# Substitutions in a Minibinder for Streptomyces Hemerythrin

The binder covers a mostly helical surface near the C-terminus of hemerythrin from Streptomyces, a stretch rich in nonpolar side chains that also carries an arginine. All structures and binding outcomes here come from computation, not from experiment.

Target sequence: MGHGGNVIAELTADHREVEELFQQIEAQPVDHPQRRDLADRLTAELVQHSVAEEMHLYPTVRKHVRSGAELADKELAEHTKIERMLKNLEDLNADDPRFNDIVAKLKLEFAAHLREEENDLFPKLAATCSPEKLDELGQLVRRAKETAPTRPHPALPHTPPANKLIAPGAGLVDRVRDLLSGRKTTG

The starting minibinder, 94 residues long, is the first lead: RYFRDRRLLRRFRRFFRGTRRDARRFVRRAERYHRRGDLERLLDAVLEFYVEMAQQHPADARLLFLFFKQALGADARNPRGNGFLDIYFEVMLA

The two are predicted to dock like this:
Amino acid sequence: MGHGGNVIAELTADHREVEELFQQIEAQPVDHPQRRDLADRLTAELVQHSVAEEMHLYPTVRKHVRSGAELADKELAEHTKIERMLKNLEDLNADDPRFNDIVAKLKLEFAAHLREEENDLFPKLAATCSPEKLDELGQLVRRAKETAPTRPHPALPHTPPANKLIAPGAGLVDRVRDLLSGRKTTG
Amino acid sequence: RYFRDRRLLRRFRRFFRGTRRDARRFVRRAERYHRRGDLERLLDAVLEFYVEMAQQHPADARLLFLFFKQALGADARNPRGNGFLDIYFEVMLA
Repeated sequence: MGHGGNVIAELTADHREVEELFQQIEAQPVDHPQRRDLADRLTAELVQHSVAEEMHLYPTVRKHVRSGAELADKELAEHTKIERMLKNLEDLNADDPRFNDIVAKLKLEFAAHLREEENDLFPKLAATCSPEKLDELGQLVRRAKETAPTRPHPALPHTPPANKLIAPGAGLVDRVRDLLSGRKTTG
Repeated sequence: RYFRDRRLLRRFRRFFRGTRRDARRFVRRAERYHRRGDLERLLDAVLEFYVEMAQQHPADARLLFLFFKQALGADARNPRGNGFLDIYFEVMLA
């Protein structure tokens, strides 16, 4: 899902969309089948957002931000935790008691993730990167989201160069699986 | 039949001849899952093969992606068909 602007604007917009999806899930009656559909949309959005950050944002943070390697490693660890929770959620019906527990935990973990990025990582990136670099990163993350997986794959690599080679192929397989199963990832 | 671009077909053929053991192992698994109608396990096997080949042959990753895009597109258009295997056999046996 592309929004435009530089990388900070693009990723901040992603954060707001994910927050809205959590609110939509919570607004549904417990066990309502629409919660499963919303969880699938949430999963695709989170995975695509996370892959784009792993491919382009965090390598740039490592290279250009003071103590950037430590910041990037912390965020990658949070991505791993979130992705494992998304994997555990993937096969649950909305009436499974674990469904609501996992969604609640995902919301908390994502809220912590976005606060760290918006309040610390993004300001540091803006202080060290030129406006032109931030615009270039915006284009790169938008392109990465277009071919990224729509399903969690915790066992696949999360850092370049390997993730740049593997993620698009997993994205192809995921989109075929989504089409054949009727899974809804947009809308 | 699936390919009109002869250069691309030659590049695919060269790649799969160099990875023949892994490709044959994958094809046997894919044929088994296809005969059973087990699309979920077929797609799992496709992903596993893609990951293995991309890791072992990173310089060929774009070529591999193009092959899988073509093959998975054919399967999406005809999910009961054998599009991936037909395209693989066209590459290897033509």

Every substitution is in the binder, and each candidate is built on and compared with the current lead.

## 1. L43V

Problem: What happens when L43, in helix 3, is shortened by L43V?

Solution: L43V is predicted to weaken binding greatly. Leucine rests against target R177, whereas with valine the binder cannot be placed reliably on the target. Valine's shorter reach and lower helix propensity may both contribute.

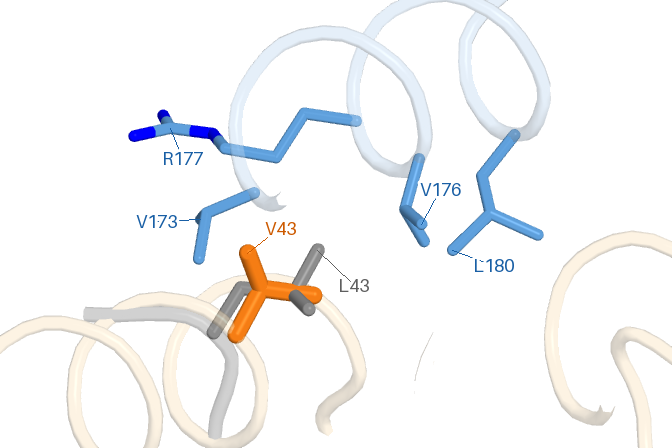
L43V is shown with the old side chain in gray, the new one in orange, and target V173, V176, R177 and L180 in blue. In every panel, a dashed line is a polar contact in that particular model; the text goes by what most predictions agree on, which may be fewer bonds.

## 2. L47H

Problem: How does L47H, which puts a polar ring in helix 3, fare?

Solution: With L47H, predicted affinity falls sharply. Leucine covers target A170 and V173, but this candidate has no dependable bound arrangement. Histidine's rigid, polar ring probably fits that nonpolar patch poorly.

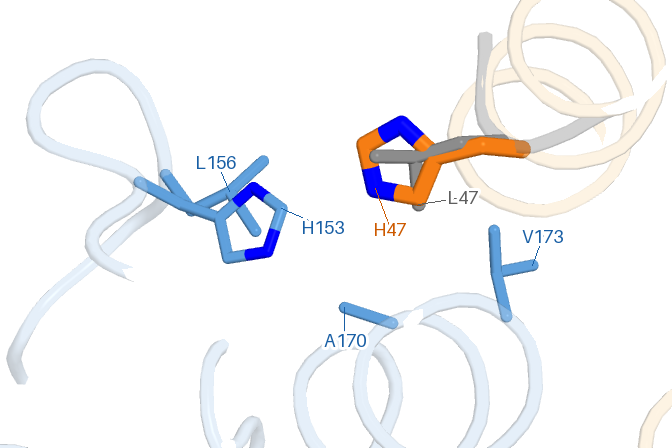
L47H is shown with target H153, L156, A170 and V173.

## 3. A54V

Problem: What follows from enlarging a small helix 3 side chain with A54V?

Solution: A54V is predicted to strengthen binding and joins the current lead. Alanine only grazes target L165 and I166, while valine sits against both, and binder F65 gains contact with target G169. The extra methyl groups likely fill a hydrophobic gap.

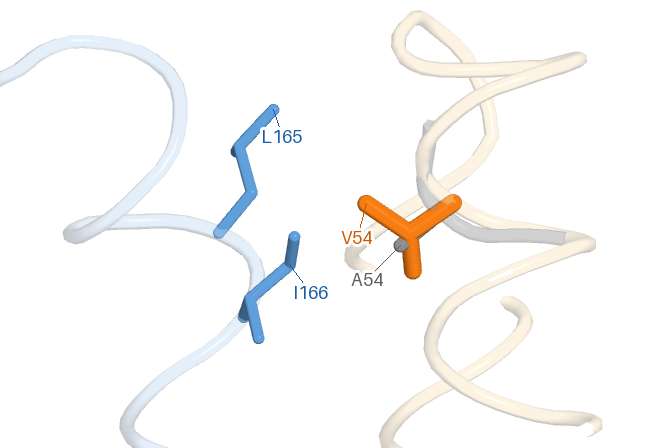
A54V appears beside target L165 and I166.

## 4. F65Y

Problem: F65Y adds a hydroxyl to a ring in helix 4. What is the effect?

Solution: The modelled interface improves, and F65Y is carried forward. Phenylalanine touches target P168, G169 and L172; tyrosine keeps only P168 and L172. No new hydrogen bond to the target appears, so the contacts leave the gain unexplained.

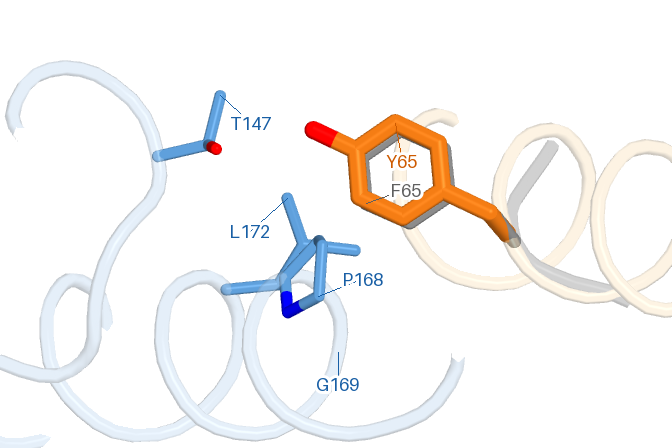
F65Y is drawn with target T147, P168, G169 and L172.

## 5. V54E

Problem: How does position 54 respond to the negative charge of V54E?

Solution: V54E brings a predicted loss, so valine stays. Glutamate merely brushes target L165 and I166, where valine fits closely. These hydrocarbon side chains presumably offer a carboxylate nothing to replace its bonds to water.

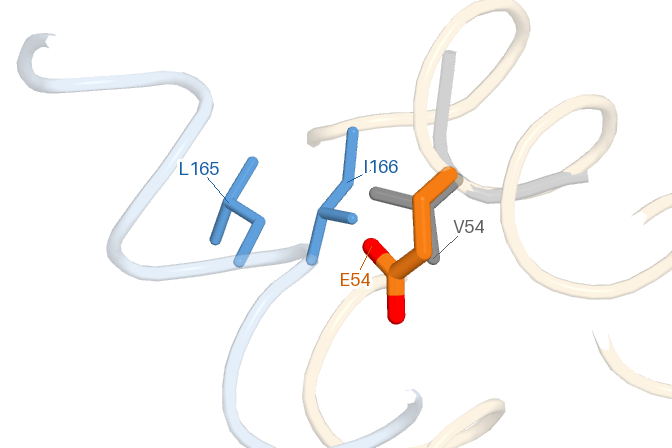
V54E is shown next to target L165 and I166.

## 6. E40D

Problem: E40D shortens an acidic side chain in helix 3. Does the length matter?

Solution: Predicted affinity is essentially unchanged by E40D, and the current lead keeps E40. Both residues form a salt bridge and a backbone hydrogen bond with target R177. Aspartate loses glutamate's packing against that arginine, which apparently contributes little.

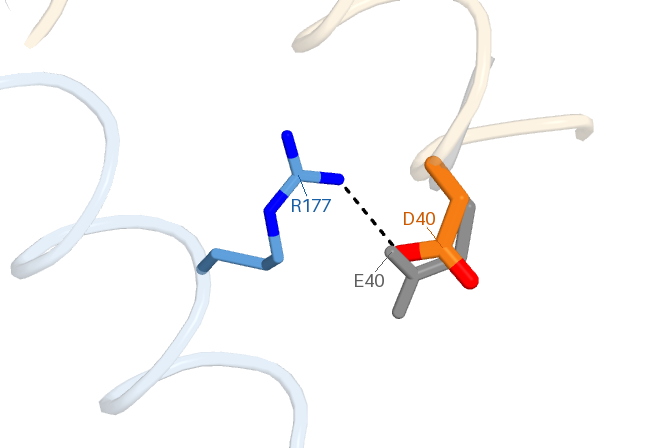
E40D appears with target R177.

## 7. L47D

Problem: What does a short acidic side chain, introduced by L47D, do in helix 3?

Solution: L47D is predicted to diminish binding severely. Aspartate keeps leucine's contact with target V173 but loses A170. It probably buries a charge against nonpolar surface with no partner to compensate.

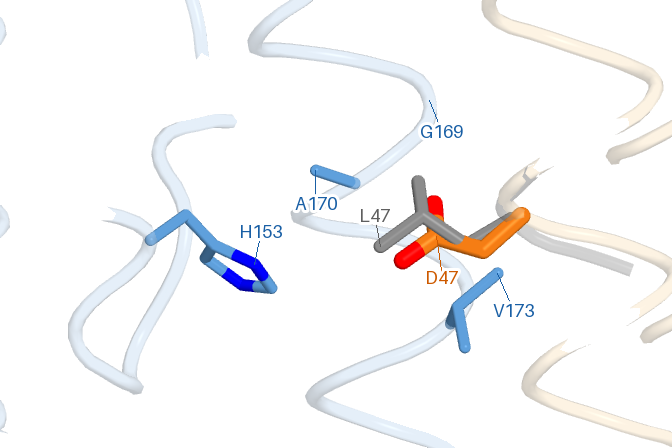
L47D is drawn with target H153, G169, A170 and V173.

## 8. V54W

Problem: What is the result of placing a large aromatic side chain in helix 3 with V54W?

Solution: The modelled interface deteriorates markedly with V54W. Tryptophan retains target L165 and I166 and reaches A162, while binder Y50 gains packing against target L165. More contacts need not mean a better fit: the bulky ring may strain the way the helices meet.

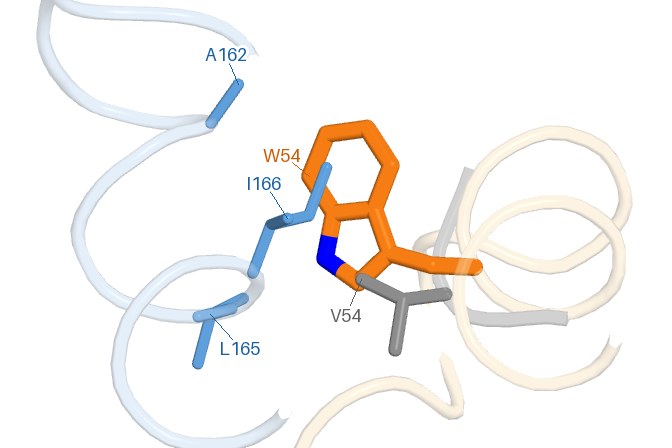
V54W is shown with target A162, L165 and I166.

## 9. L47E

Problem: How does L47E, with a longer acid than aspartate, compare with the current lead?

Solution: L47E leaves predicted affinity about level, and leucine stays. Glutamate loses target A170 but keeps V173, hydrogen-bonds to H153 and forms a salt bridge with R177. Its length seems to let it reach polar partners that aspartate misses. That benefit may be offset because it lies near the like charge of target D174, and binder E40 loses its hold on target R177.

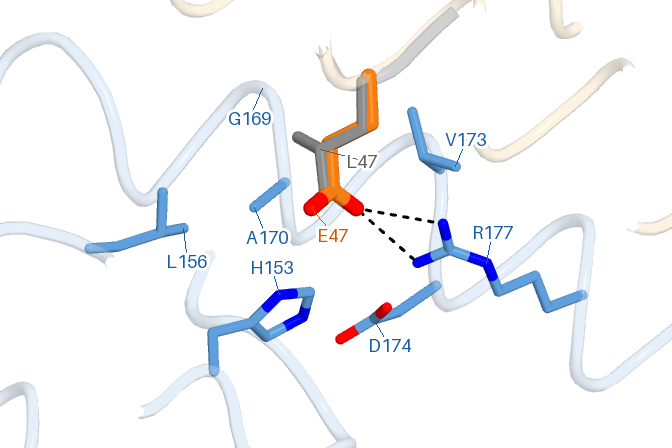
L47E appears among target residues including H153, A170, V173, D174 and R177.

## 10. Y88L

Problem: Y88L trades an aromatic side chain in helix 5 for an aliphatic one. What happens?

Solution: Y88L is predicted to boost binding and enters the current lead. Neither residue touches the target consistently, and binder L72 loses contact with target V173. The contacts do not explain the gain, though an effect on the binder's own fold is possible.

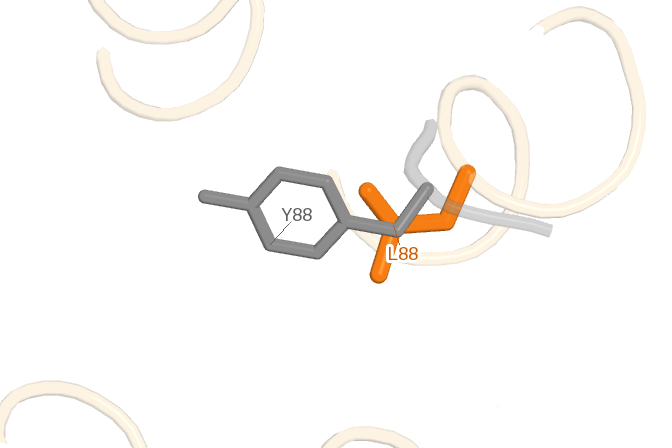
Y88L is shown with no target residue near enough to draw.

## 11. D75L

Problem: What comes of making an acidic position in helix 4 nonpolar with D75L?

Solution: Predicted affinity rises with D75L, which is kept. Aspartate has no lasting target contact, and leucine only skims target V176. Nearby, binder L72 shifts from target V176 to V173, binder A76 takes up V176, and binder P79 meets target L180. The benefit may come from these neighbors settling against the target helix.

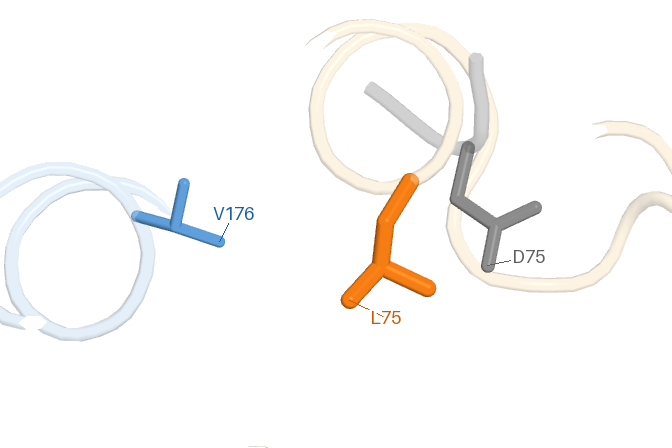
D75L is drawn beside target V176.

## 12. L72Y

Problem: How does L72Y, which gives helix 4 a hydroxyl-bearing ring, affect binding?

Solution: L72Y is predicted to weaken binding. Tyrosine keeps leucine's contacts with target L172 and V173 and adds V176. However, binder E40, L43 and A76 lose their packing against target R177, V173 and V176, respectively. The long, polar-tipped side chain may nudge the helices apart.

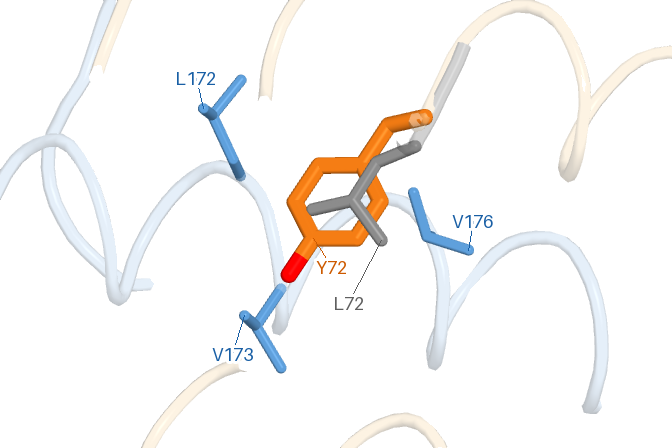
L72Y is shown with target L172, V173 and V176.

## 13. L72F

Problem: What about L72F, the same ring without the hydroxyl?

Solution: The modelled interface holds steady with L72F, so the current lead retains leucine. Phenylalanine also adds target V176 to L172 and V173, but only binder A76 loses its contact, with V176. This suggests that tyrosine's penalty comes from the hydroxyl more than the ring.

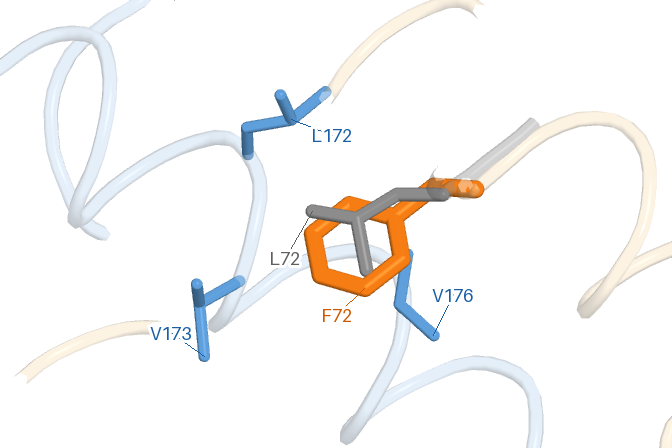
L72F appears with target L172, V173 and V176.

## 14. V54M

Problem: How does a longer, flexible nonpolar side chain fare in V54M?

Solution: V54M gives no clear predicted gain or loss and is not carried forward. Like valine, methionine lies against target L165 and I166. Binder Y50 gains a hydrogen bond to the backbone of target G169, and binder L72 reaches target V176, without evident net benefit. Flexibility probably lets methionine fit despite its length.

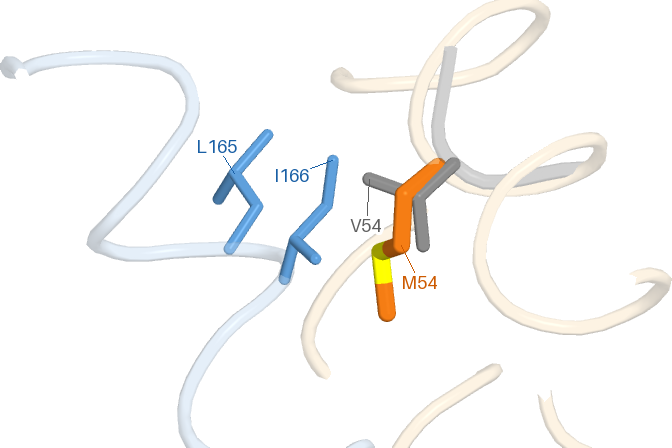
V54M is drawn with target L165 and I166.

## 15. V54W

Problem: What does V54W do now that the current lead includes D75L+Y88L?

Solution: V54W again brings a predicted loss, though a less severe one, and valine stays. Tryptophan adds target A162 to valine's L165 and I166, and binder Y65 picks up target G169. The rigid ring still seems too large for this site.

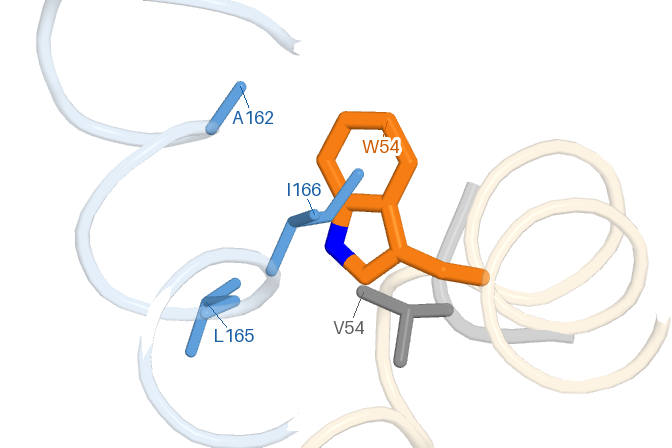
V54W is shown beside target A162, L165 and I166.

## What this target wants from a binder

The best design overall carries A54V+F65Y+D75L+Y88L and is predicted to bind far more strongly than the start.

Its sequence: RYFRDRRLLRRFRRFFRGTRRDARRFVRRAERYHRRGDLERLLDAVLEFYVEMVQQHPADARLLYLFFKQALGALARNPRGNGFLDILFEVMLA

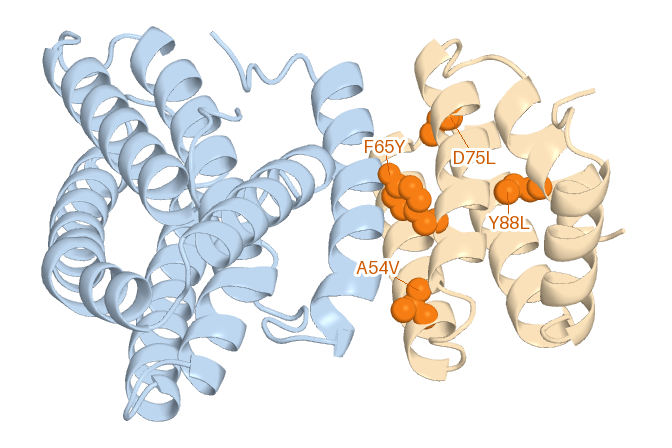
The final complex shows the target in pale blue, the binder in pale orange, and side chains that differ from the start as orange spheres.

The predictions favor a largely nonpolar face on binder helices 3 and 4, covering the target from L165 to L180, with acidic residues beside target R177. Binder E40 and D44 supply those charges, and aspartate serves about equally at 40. Binder Y50 adds a hydrogen bond to the backbone of target L165, though no candidate tests it.

Along the binder's face, the predictions favor leucine at 43 and 47, against target V173, with glutamate a comparable option at 47, where it reaches polar partners. Position 54 suits a medium-sized nonpolar residue, valine or methionine, against target L165 and I166. Tyrosine is preferred to phenylalanine at 65, and leucine or phenylalanine suits 72, over target L172 and V173. Leucine is also favored at 75 and 88, probably for indirect reasons.

The predictions argue against valine at 43, histidine or aspartate at 47, tyrosine at 72, and a very small, acidic or bulky residue at 54.